The starting design is an antibody Fv set against a nuclease from Eubacteriales. Structures and binding outcomes here are computed predictions, and none comes from an assay.

Target: MEIKDNYTRRAIVVNVVDGDTVDVDIDLGYYMIARHRVRLLRVNSPEKFGETRQAGFAAKEFTTNELLGKEVFLVSKKTDSFKRWLGEIYYNKDGELRNISDELLKSGNAIEYMV

Starting design: VH: QVQLQESGPGLVKPSETLSLTCTVSGGSISAPKRLWGWIRQPPGKGLEWIGSIYNLELIKYNPSLKSRVTISVDTSKNQFSLKMNSMTAADTAVYYCARDGDYDDDDDELSEDDYFEYWGQGTLVTVSS VL: QSALTQPPSVSGAPGQRVAISCTGSSANIGGGYGVHWYQQLPRTAPKLLIYGNSKRPSGVPDRFSGSQSGTSASLVITGLQPEDEADYFCQSWDVGSDSMVFGTGTKVTVL

Here is the predicted structure of the unmutated complex.
């Protein structure tokens, strides 16, 4: 039997920074909670200023409506720079497991981005 | 307000270790959520990032230099330091220490991260026999 | 690892407009990692000129402006003045190499 760490943690989304970035409280077990900023893998949402301002706020609103305040599953293995982690976020909606990056792509609120 | 000053030897022999210190005044090295970095510039050439420490916890180095570079912090002296082993003539440069900009942590835009607003005056390090 | 590409030099007469390009990749500029610009006067430390693609720190004149599109960025100087003669560097984060990357640098000459 091989024991594997799949890097999946329960978390609560406590803030939505923009369409592809959220702040989460991660349950590390052992009565430990860590607050981190997570950049969503596979997507890039529009900037909330300049020519794309309207689309950027629309993407932020979308992610806010789907995730804010909810318990989610975070899969994250590394940081992208100093201040945020890269990850996938899974959540339950209407009895169905969803991935927010997939939902952003389907809704047109983000474009594909290979990291 | 925040001020940074590099100090250390101006001359280093080939194969030896460079040690530089950045002294911070008008602010605290222990301030939370701050990015402190080392950058160098060979004479007449461009800027090269050496490495940075974020929140006194996360350190990252330029991959091309990582094997011979160490960044450390001395909070009691309000300083952070650079050590670079195995110096060669190619390492002759002006060395700068720097800190990131003053911004609100609840900023909405990711594009506003990972830059330097406050710089030391720089110190020339020459590698020569 | 890889630098952001800038033209080696640009020039203009006083009062004119110059633009400096900064070309990157999907691993940096194209990934939403901000582009920052520094002005370096002769024998001085770099000075932050633009951050977050287009924002000016306090004290930077509005004749300096920045923009980003796709995998490239641009710094525009309007109303060119003699004191603008300097080296200009762009900078971003590169997630592929997990490192901070600077542009190759552009010397602006005021004719």
């Amino acid at each position: 039997m091989e024991i594997k760490d799949n890097y999946t943690r329960r978390a609560i989304v406590v803030n939505v920074v923009d369409g592809d970035t959220v702040d989460v409280d991660i349950d590390l077990g052992y009565y430990m909670i860590a607050r981190h900023r997570v950049r969503l893998l596979r997507v890039n949402s529009p900037e909330k200023f300049g020519e794309t301002r309207q689309a950027g706020f629309a993407a932020k609103e979308f992610t806010t409506n789907e995730l804010l305040g909810k318990e989610v599953f975070l899969v994250s293995k590394k940081t992208d720079s100093f201040k945020r982690w890269l990850g996938e976020i899974y959540y339950n909606k209407d009895g169905e497991l969803r991935n927010i990056s997939d939902e952003l792509l389907k809704s047109g609120n983000a474009i594909e981005y290979m990291v | 307000q925040v001020q940074l000053q590099e100090s250390g030897p101006g001359l280093v022999k080939p194969s030896e270790t460079l040690s530089l210190t950045c002294t911070v005044s008008g602010g605290s090295i222990s301030a939370p959520k701050r990015l402190w970095g080392w950058i160098r510039q060979p004479p007449g050439k461009g800027l090269e990032w050496i490495g940075s420490i974020y929140n006194l916890e996360l350190i990252k180095y330029n991959p091309s230099l990582k094997s011979r570079v160490t960044i450390s912090v001395d909070t009691s002296k309000n300083q952070f330091s650079l050590k670079m082993n195995s110096m060669t003539a190619a390492d002759t440069a002006v060395y700068y220490c720097a800190r990131d900009g003053d911004y609100d942590d609840d900023d909405d835009e990711l594009s506003e991260d990972d830059y330097f607003e406050y710089w030391g005056q720089g110190t020339l390090v020459t590698v020569s026999s | 690892q890889s630098a952001l590409t800038q033209p080696p030099s640009v020039s203009g007469a006083p009062g004119q407009r110059v633009a400096i390009s900064c070309t990157g990749s999907s691993a940096n500029i194209g990934g939403g990692y901000g582009v920052h610009w520094y002005q370096q006067l002769p024998r001085t430390a770099p000075k932050l000129l633009i951050y977050g693609n287009s924002k000016r720190p306090s004290g930077v004149p509005d004749r300096f402006s920045g923009s980003q599109s796709g995998t490239s960025a641009s710094l525009v100087i309007t109303g060119l003045q003699p004191e603008d003669e300097a080296d200009y560097f762009c900078q971003s984060w590169d997630v592929g190499s997990d490192s901070m990357v600077f542009g190759t640098g552009t010397k602006v000459t005021v004719l």

Numbering runs sequentially along each chain. The Fv closes around the target loop from T79 to R84. Heavy L35, W49, S52, Y54, L58 and K60 surround target F82, together with light W93. Heavy D100 and D113 form salt bridges with target K83, while light CDR-L1 reaches target R39, N44 and Y113. Each variant is built on the reference, the best design so far, and compared with it.

The first variant changes D to N at heavy position 107 and G to L at light position 30, and computed binding drops sharply. D107 has no steady contact, whereas the G30 backbone hydrogen-bonds to target N44. Leucine may restrict a loop that needs glycine's flexibility, but the variant has no reliable pose to confirm this.

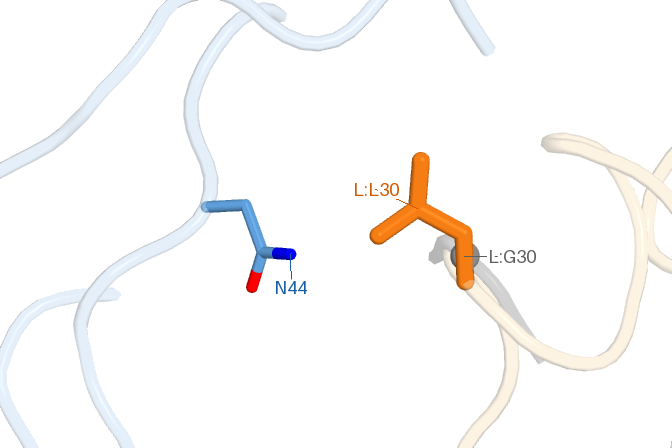
Light G to L at position 30 is overlaid on the reference pose near target N44, with the old side chain gray, the new one orange and target residues blue. Dashes in these pictures mark polar contacts in a single prediction; a bond that most other predictions lack is treated as absent in the text.

Changing S to M at heavy position 52 and D to N at heavy position 105 is predicted to destabilize the complex greatly. S52 lies against target F82, while D105 makes no lasting contact. No convincing pose emerges, perhaps because methionine crowds the space around F82.

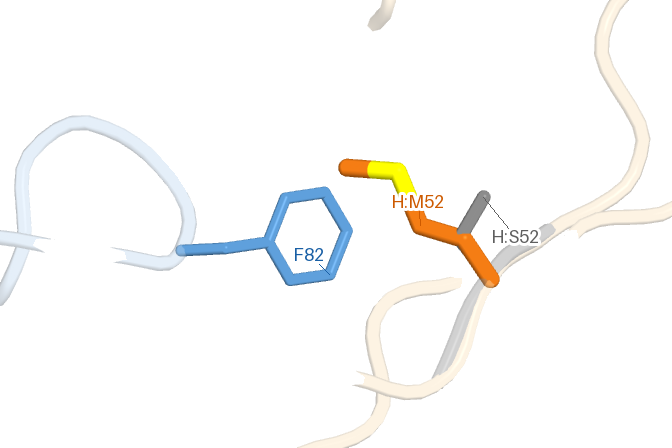
Heavy S to M at position 52 is overlaid on the reference pose beside target F82.

With D to I at heavy position 108 and L to A at heavy position 110, the variant underperforms badly in silico. D108 only grazes target V17, but L110 rests on target T21 and R84. Alanine is probably too short to preserve that packing, though the pose is uncertain and either mutation could be responsible.

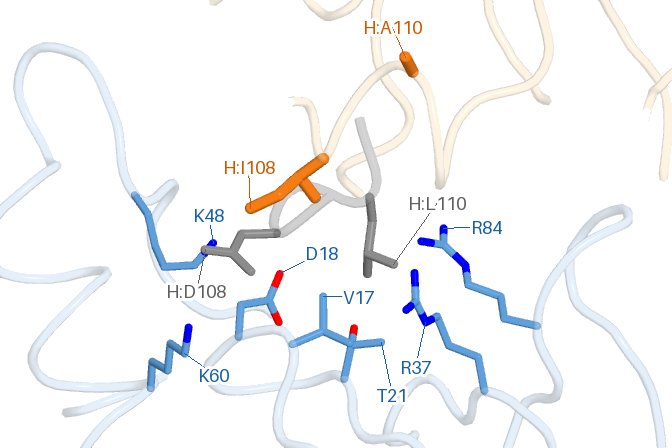
Heavy D to I at position 108 and L to A at position 110 are overlaid on the reference pose near target V17, T21, R37 and R84.

The next variant changes S to T at light position 54 and G to R at light position 96, and is predicted to bind more tightly. Neither position touches the target steadily, before or after. Elsewhere, heavy D113 gains a salt bridge to target R84 and light Y33 a hydrogen bond to target R39, while light W93 loses its bond to the target D80 backbone. The benefit may therefore be indirect. Both mutations enter the reference.

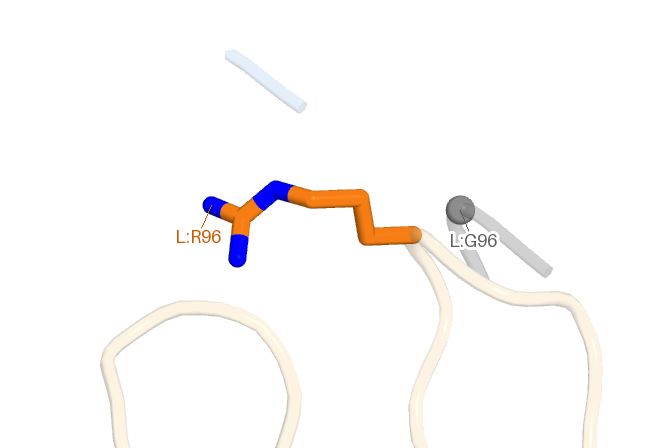
Light G to R at position 96 is shown, with no target residue close enough to draw.

Computed binding falls steeply with K to T at heavy position 60 and L to E at heavy position 110. In the reference, K60 hydrogen-bonds to target T79 and the backbone of D80 and S81, and L110 lies against target R39 and R84. Threonine likely lacks lysine's reach. Glutamate might seem suited to nearby arginines, yet the pair yields no dependable pose.

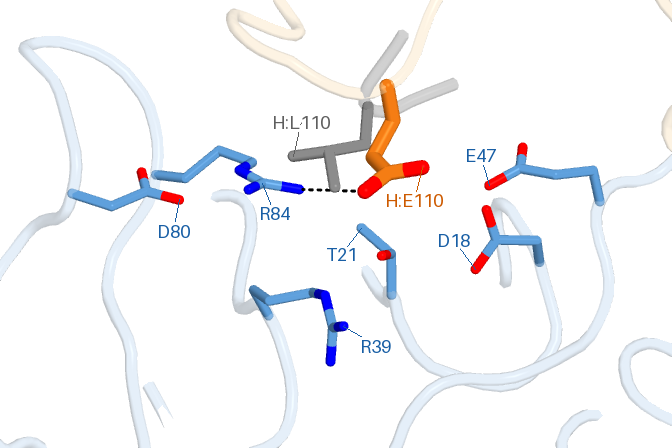
Heavy L to E at position 110 is shown among target D18, T21, R39 and R84.

Changing E to R at heavy position 109 and T to R at light position 54 is predicted to stabilize the complex. E109 forms a salt bridge with target K48 but sits close to the acidic target D18 and E47. Arginine gives up the bridge, removes the like-charge pairing and keeps the packing on target F49. Relief of repulsion is a plausible cause, although light R54, still without steady contact, may contribute. This variant becomes the reference.

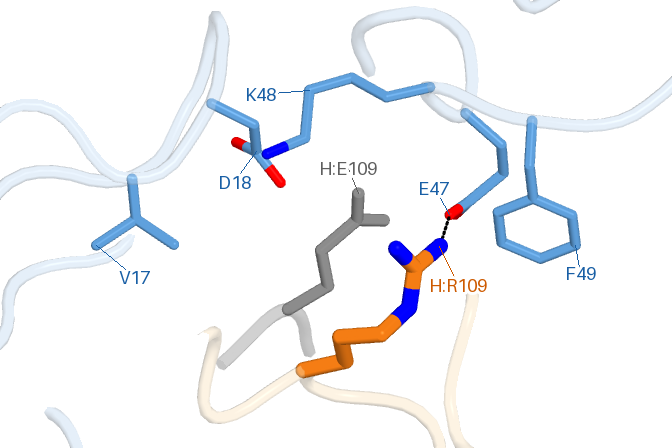
Heavy E to R at position 109 is shown near target D18, E47, K48 and F49.

A variant with L to Q at heavy position 35 and S to V at light position 26 is predicted to bind far more weakly. L35 lines the pocket for target F82, and the S26 backbone bonds to target Y113. A polar amide may suit the aromatic ring poorly, but without a trustworthy pose, valine's share is unknown.

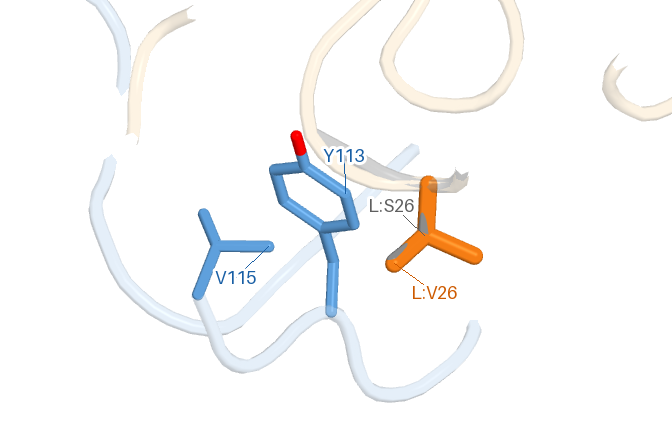
Light S to V at position 26 is overlaid on the reference pose near target Y113 and V115.

L to R at heavy position 110, together with D to E at light position 98, leaves computed binding about level. Arginine keeps leucine's packing on target R39 and adds a hydrogen bond to target N44, but loses R84 and brings its positive charge close to that of R39. Light 98 goes from brushing target T79 and D80 to a salt bridge with target K78. Gains and costs may cancel, and the reference stands.

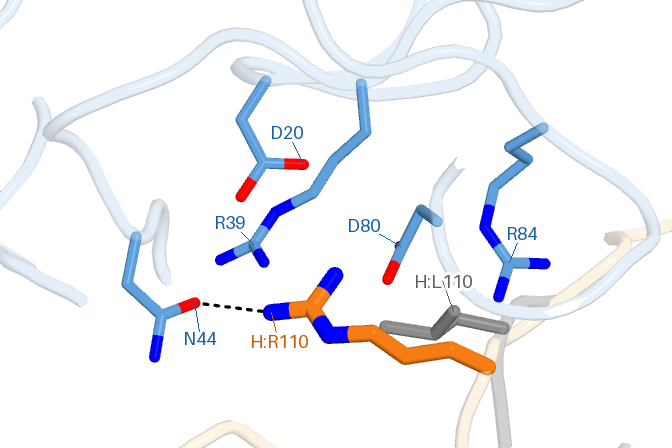
Heavy L to R at position 110 is shown near target R39, N44 and R84.

Next come D to F at heavy position 113 and Y to F at light position 33, which are predicted to destabilize the complex severely. D113 pairs with target K83 and R84, and Y33 hydrogen-bonds to target R39 and D80. Phenylalanine offers neither a charge nor a hydroxyl, which probably explains why no clear pose forms.

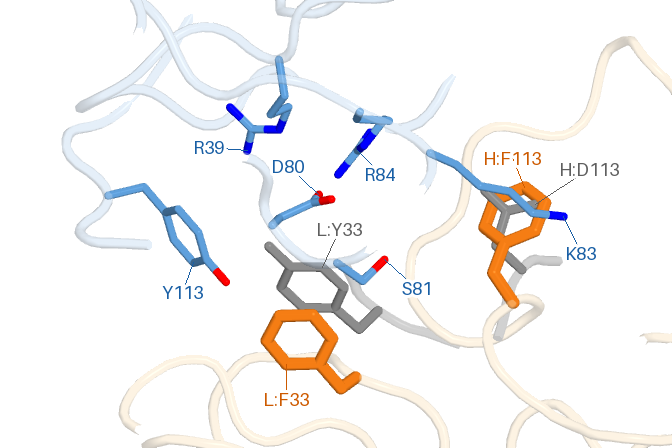
Light Y to F at position 33 and heavy D to F at position 113 are shown near target R39, D80, K83 and R84.

Changing K to L at heavy position 60 and D to F at heavy position 108 sends computed binding far down. K60 bonds to target T79 and the S81 backbone, and in this reference D108 holds target R37 through a salt bridge and a backbone hydrogen bond. The pose becomes unreliable, plausibly because neither greasy side chain can supply the polar interactions.

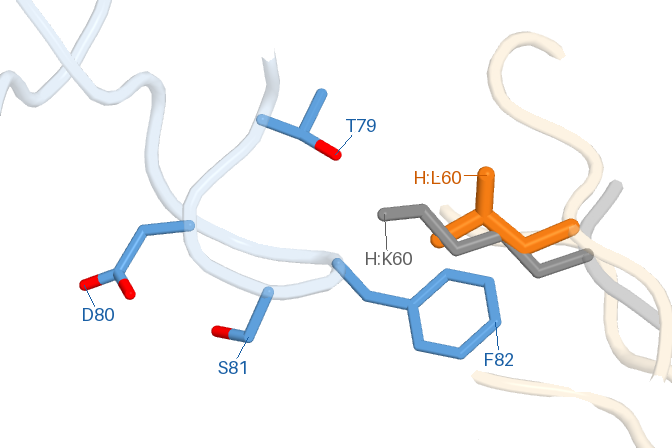
Heavy K to L at position 60 is shown beside target T79, D80, S81 and F82.

The variant with Y to D at heavy position 54 and W to Y at light position 93 strongly underperforms in silico. Y54 covers target F82 and K83, and W93 covers target S81 and F82. Removing one ring and shrinking the other likely opens the pocket, although no settled pose shows it.

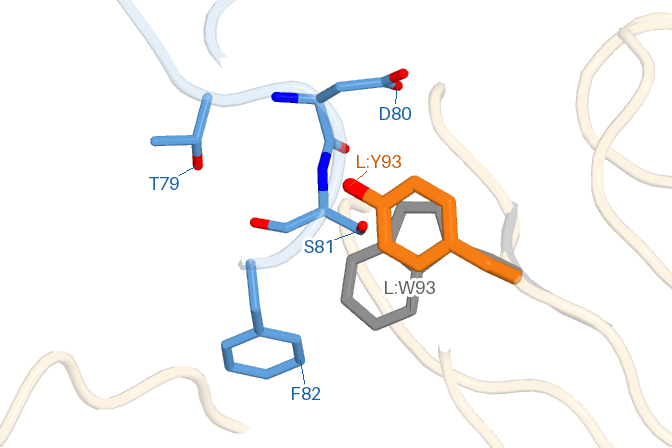
Light W to Y at position 93 is overlaid on the reference pose near target S81 and F82.

S to T at heavy position 52 with D to N at heavy position 107 is predicted to bind much more weakly, mild as both mutations look. S52 touches target F82, D107 merely skims target V17 and R37, and the variant has no credible pose. Even an extra methyl may crowd F82, but N107 also appeared in an earlier weak variant, so the cause is unresolved.

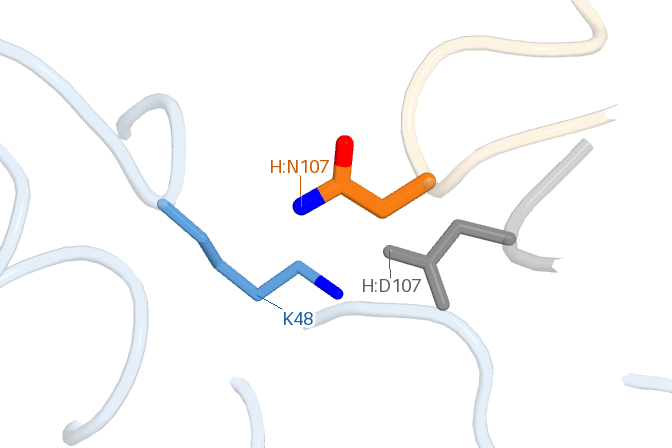
Heavy D to N at position 107 is overlaid on the reference pose near target K48.

Computed binding goes down heavily with Y to H at heavy position 54 and R to D at heavy position 109. Histidine keeps target F82 but lets go of K83, and aspartate loses target F49. Heavy D105 gains a salt bridge to K83, but heavy D108 and D113 lose theirs to target R37 and R84, and light G31 loses its bond to target R39. A smaller ring and a short acid may together loosen the fit.

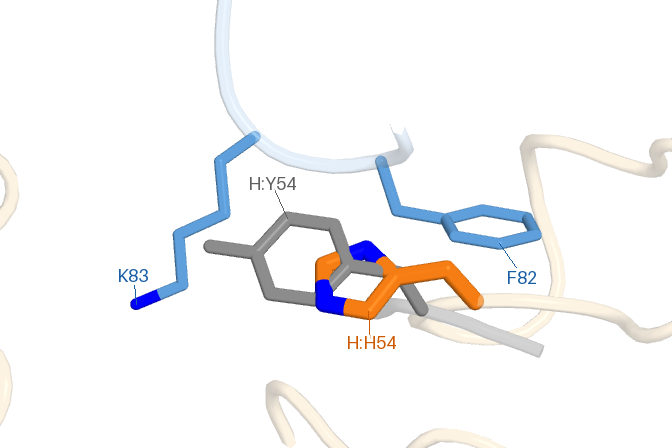
Heavy Y to H at position 54 is shown beside target F82 and K83.

Changing D to E at heavy position 113 and S to L at light position 26 performs about as well as the reference in silico. Glutamate keeps target R84 and trades K83 for a hydrogen bond to S81, while heavy D100 takes over K83. Leucine retains the backbone bond to target Y113 and adds packing on Y113 and V115. Heavy W49 regains target F82 and light G30 regains target N44, but light Y33 loses its bond to target R39. The reshuffling brings no clear gain, so neither mutation is kept.

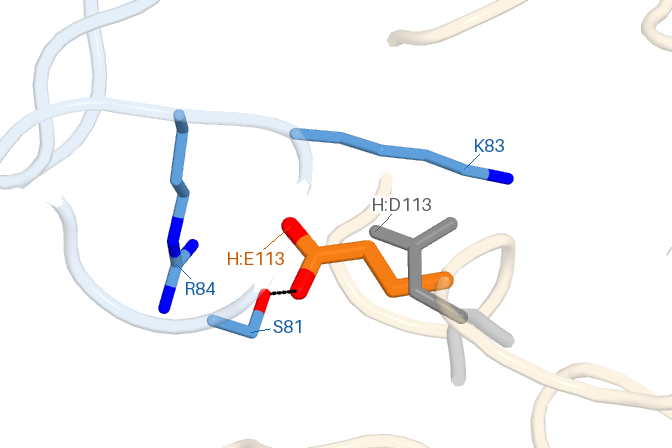
Heavy D to E at position 113 is shown near target S81, K83 and R84.

The best design carries E to R at heavy position 109, S to R at light position 54 and G to R at light position 96. It is predicted to bind far more tightly than the start, with moderate confidence in the modelled interface.

Final design: VH: QVQLQESGPGLVKPSETLSLTCTVSGGSISAPKRLWGWIRQPPGKGLEWIGSIYNLELIKYNPSLKSRVTISVDTSKNQFSLKMNSMTAADTAVYYCARDGDYDDDDDRLSEDDYFEYWGQGTLVTVSS VL: QSALTQPPSVSGAPGQRVAISCTGSSANIGGGYGVHWYQQLPRTAPKLLIYGNRKRPSGVPDRFSGSQSGTSASLVITGLQPEDEADYFCQSWDVRSDSMVFGTGTKVTVL

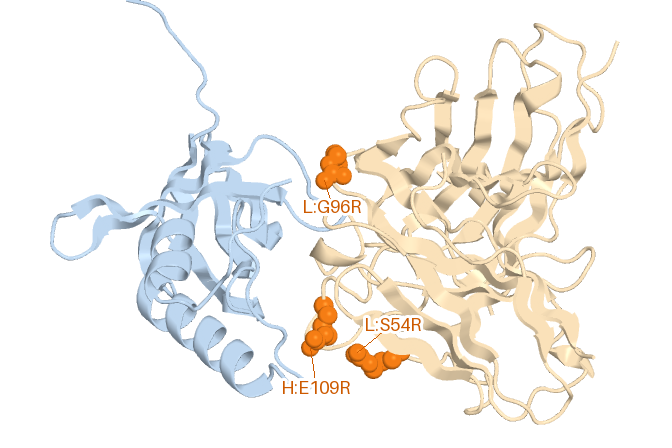
The final complex is shown with the target pale blue, the binder pale orange and the side chains that differ from the start as orange spheres.

Because the mutations came in pairs, preferences at single positions remain inferences. The predictions favor enclosing target F82 with nonpolar heavy L35 and L58, small heavy S52, and the large rings of heavy Y54 and light W93. They favor lysine at heavy 60 for target T79 and S81, aspartate at heavy 108 for target R37, an acid at heavy 113 for target R84, and tyrosine at light 33 for target R39 and D80. Heavy 110 accommodates leucine or arginine, and heavy 109 does best as arginine against target F49. The arginines at light 54 and 96 accompany predicted gains without steady contacts of their own. The changes to avoid are crowding or thinning the F82 pocket, replacing polar anchors with hydrophobic side chains, and placing an acid at heavy 109, near target D18 and E47.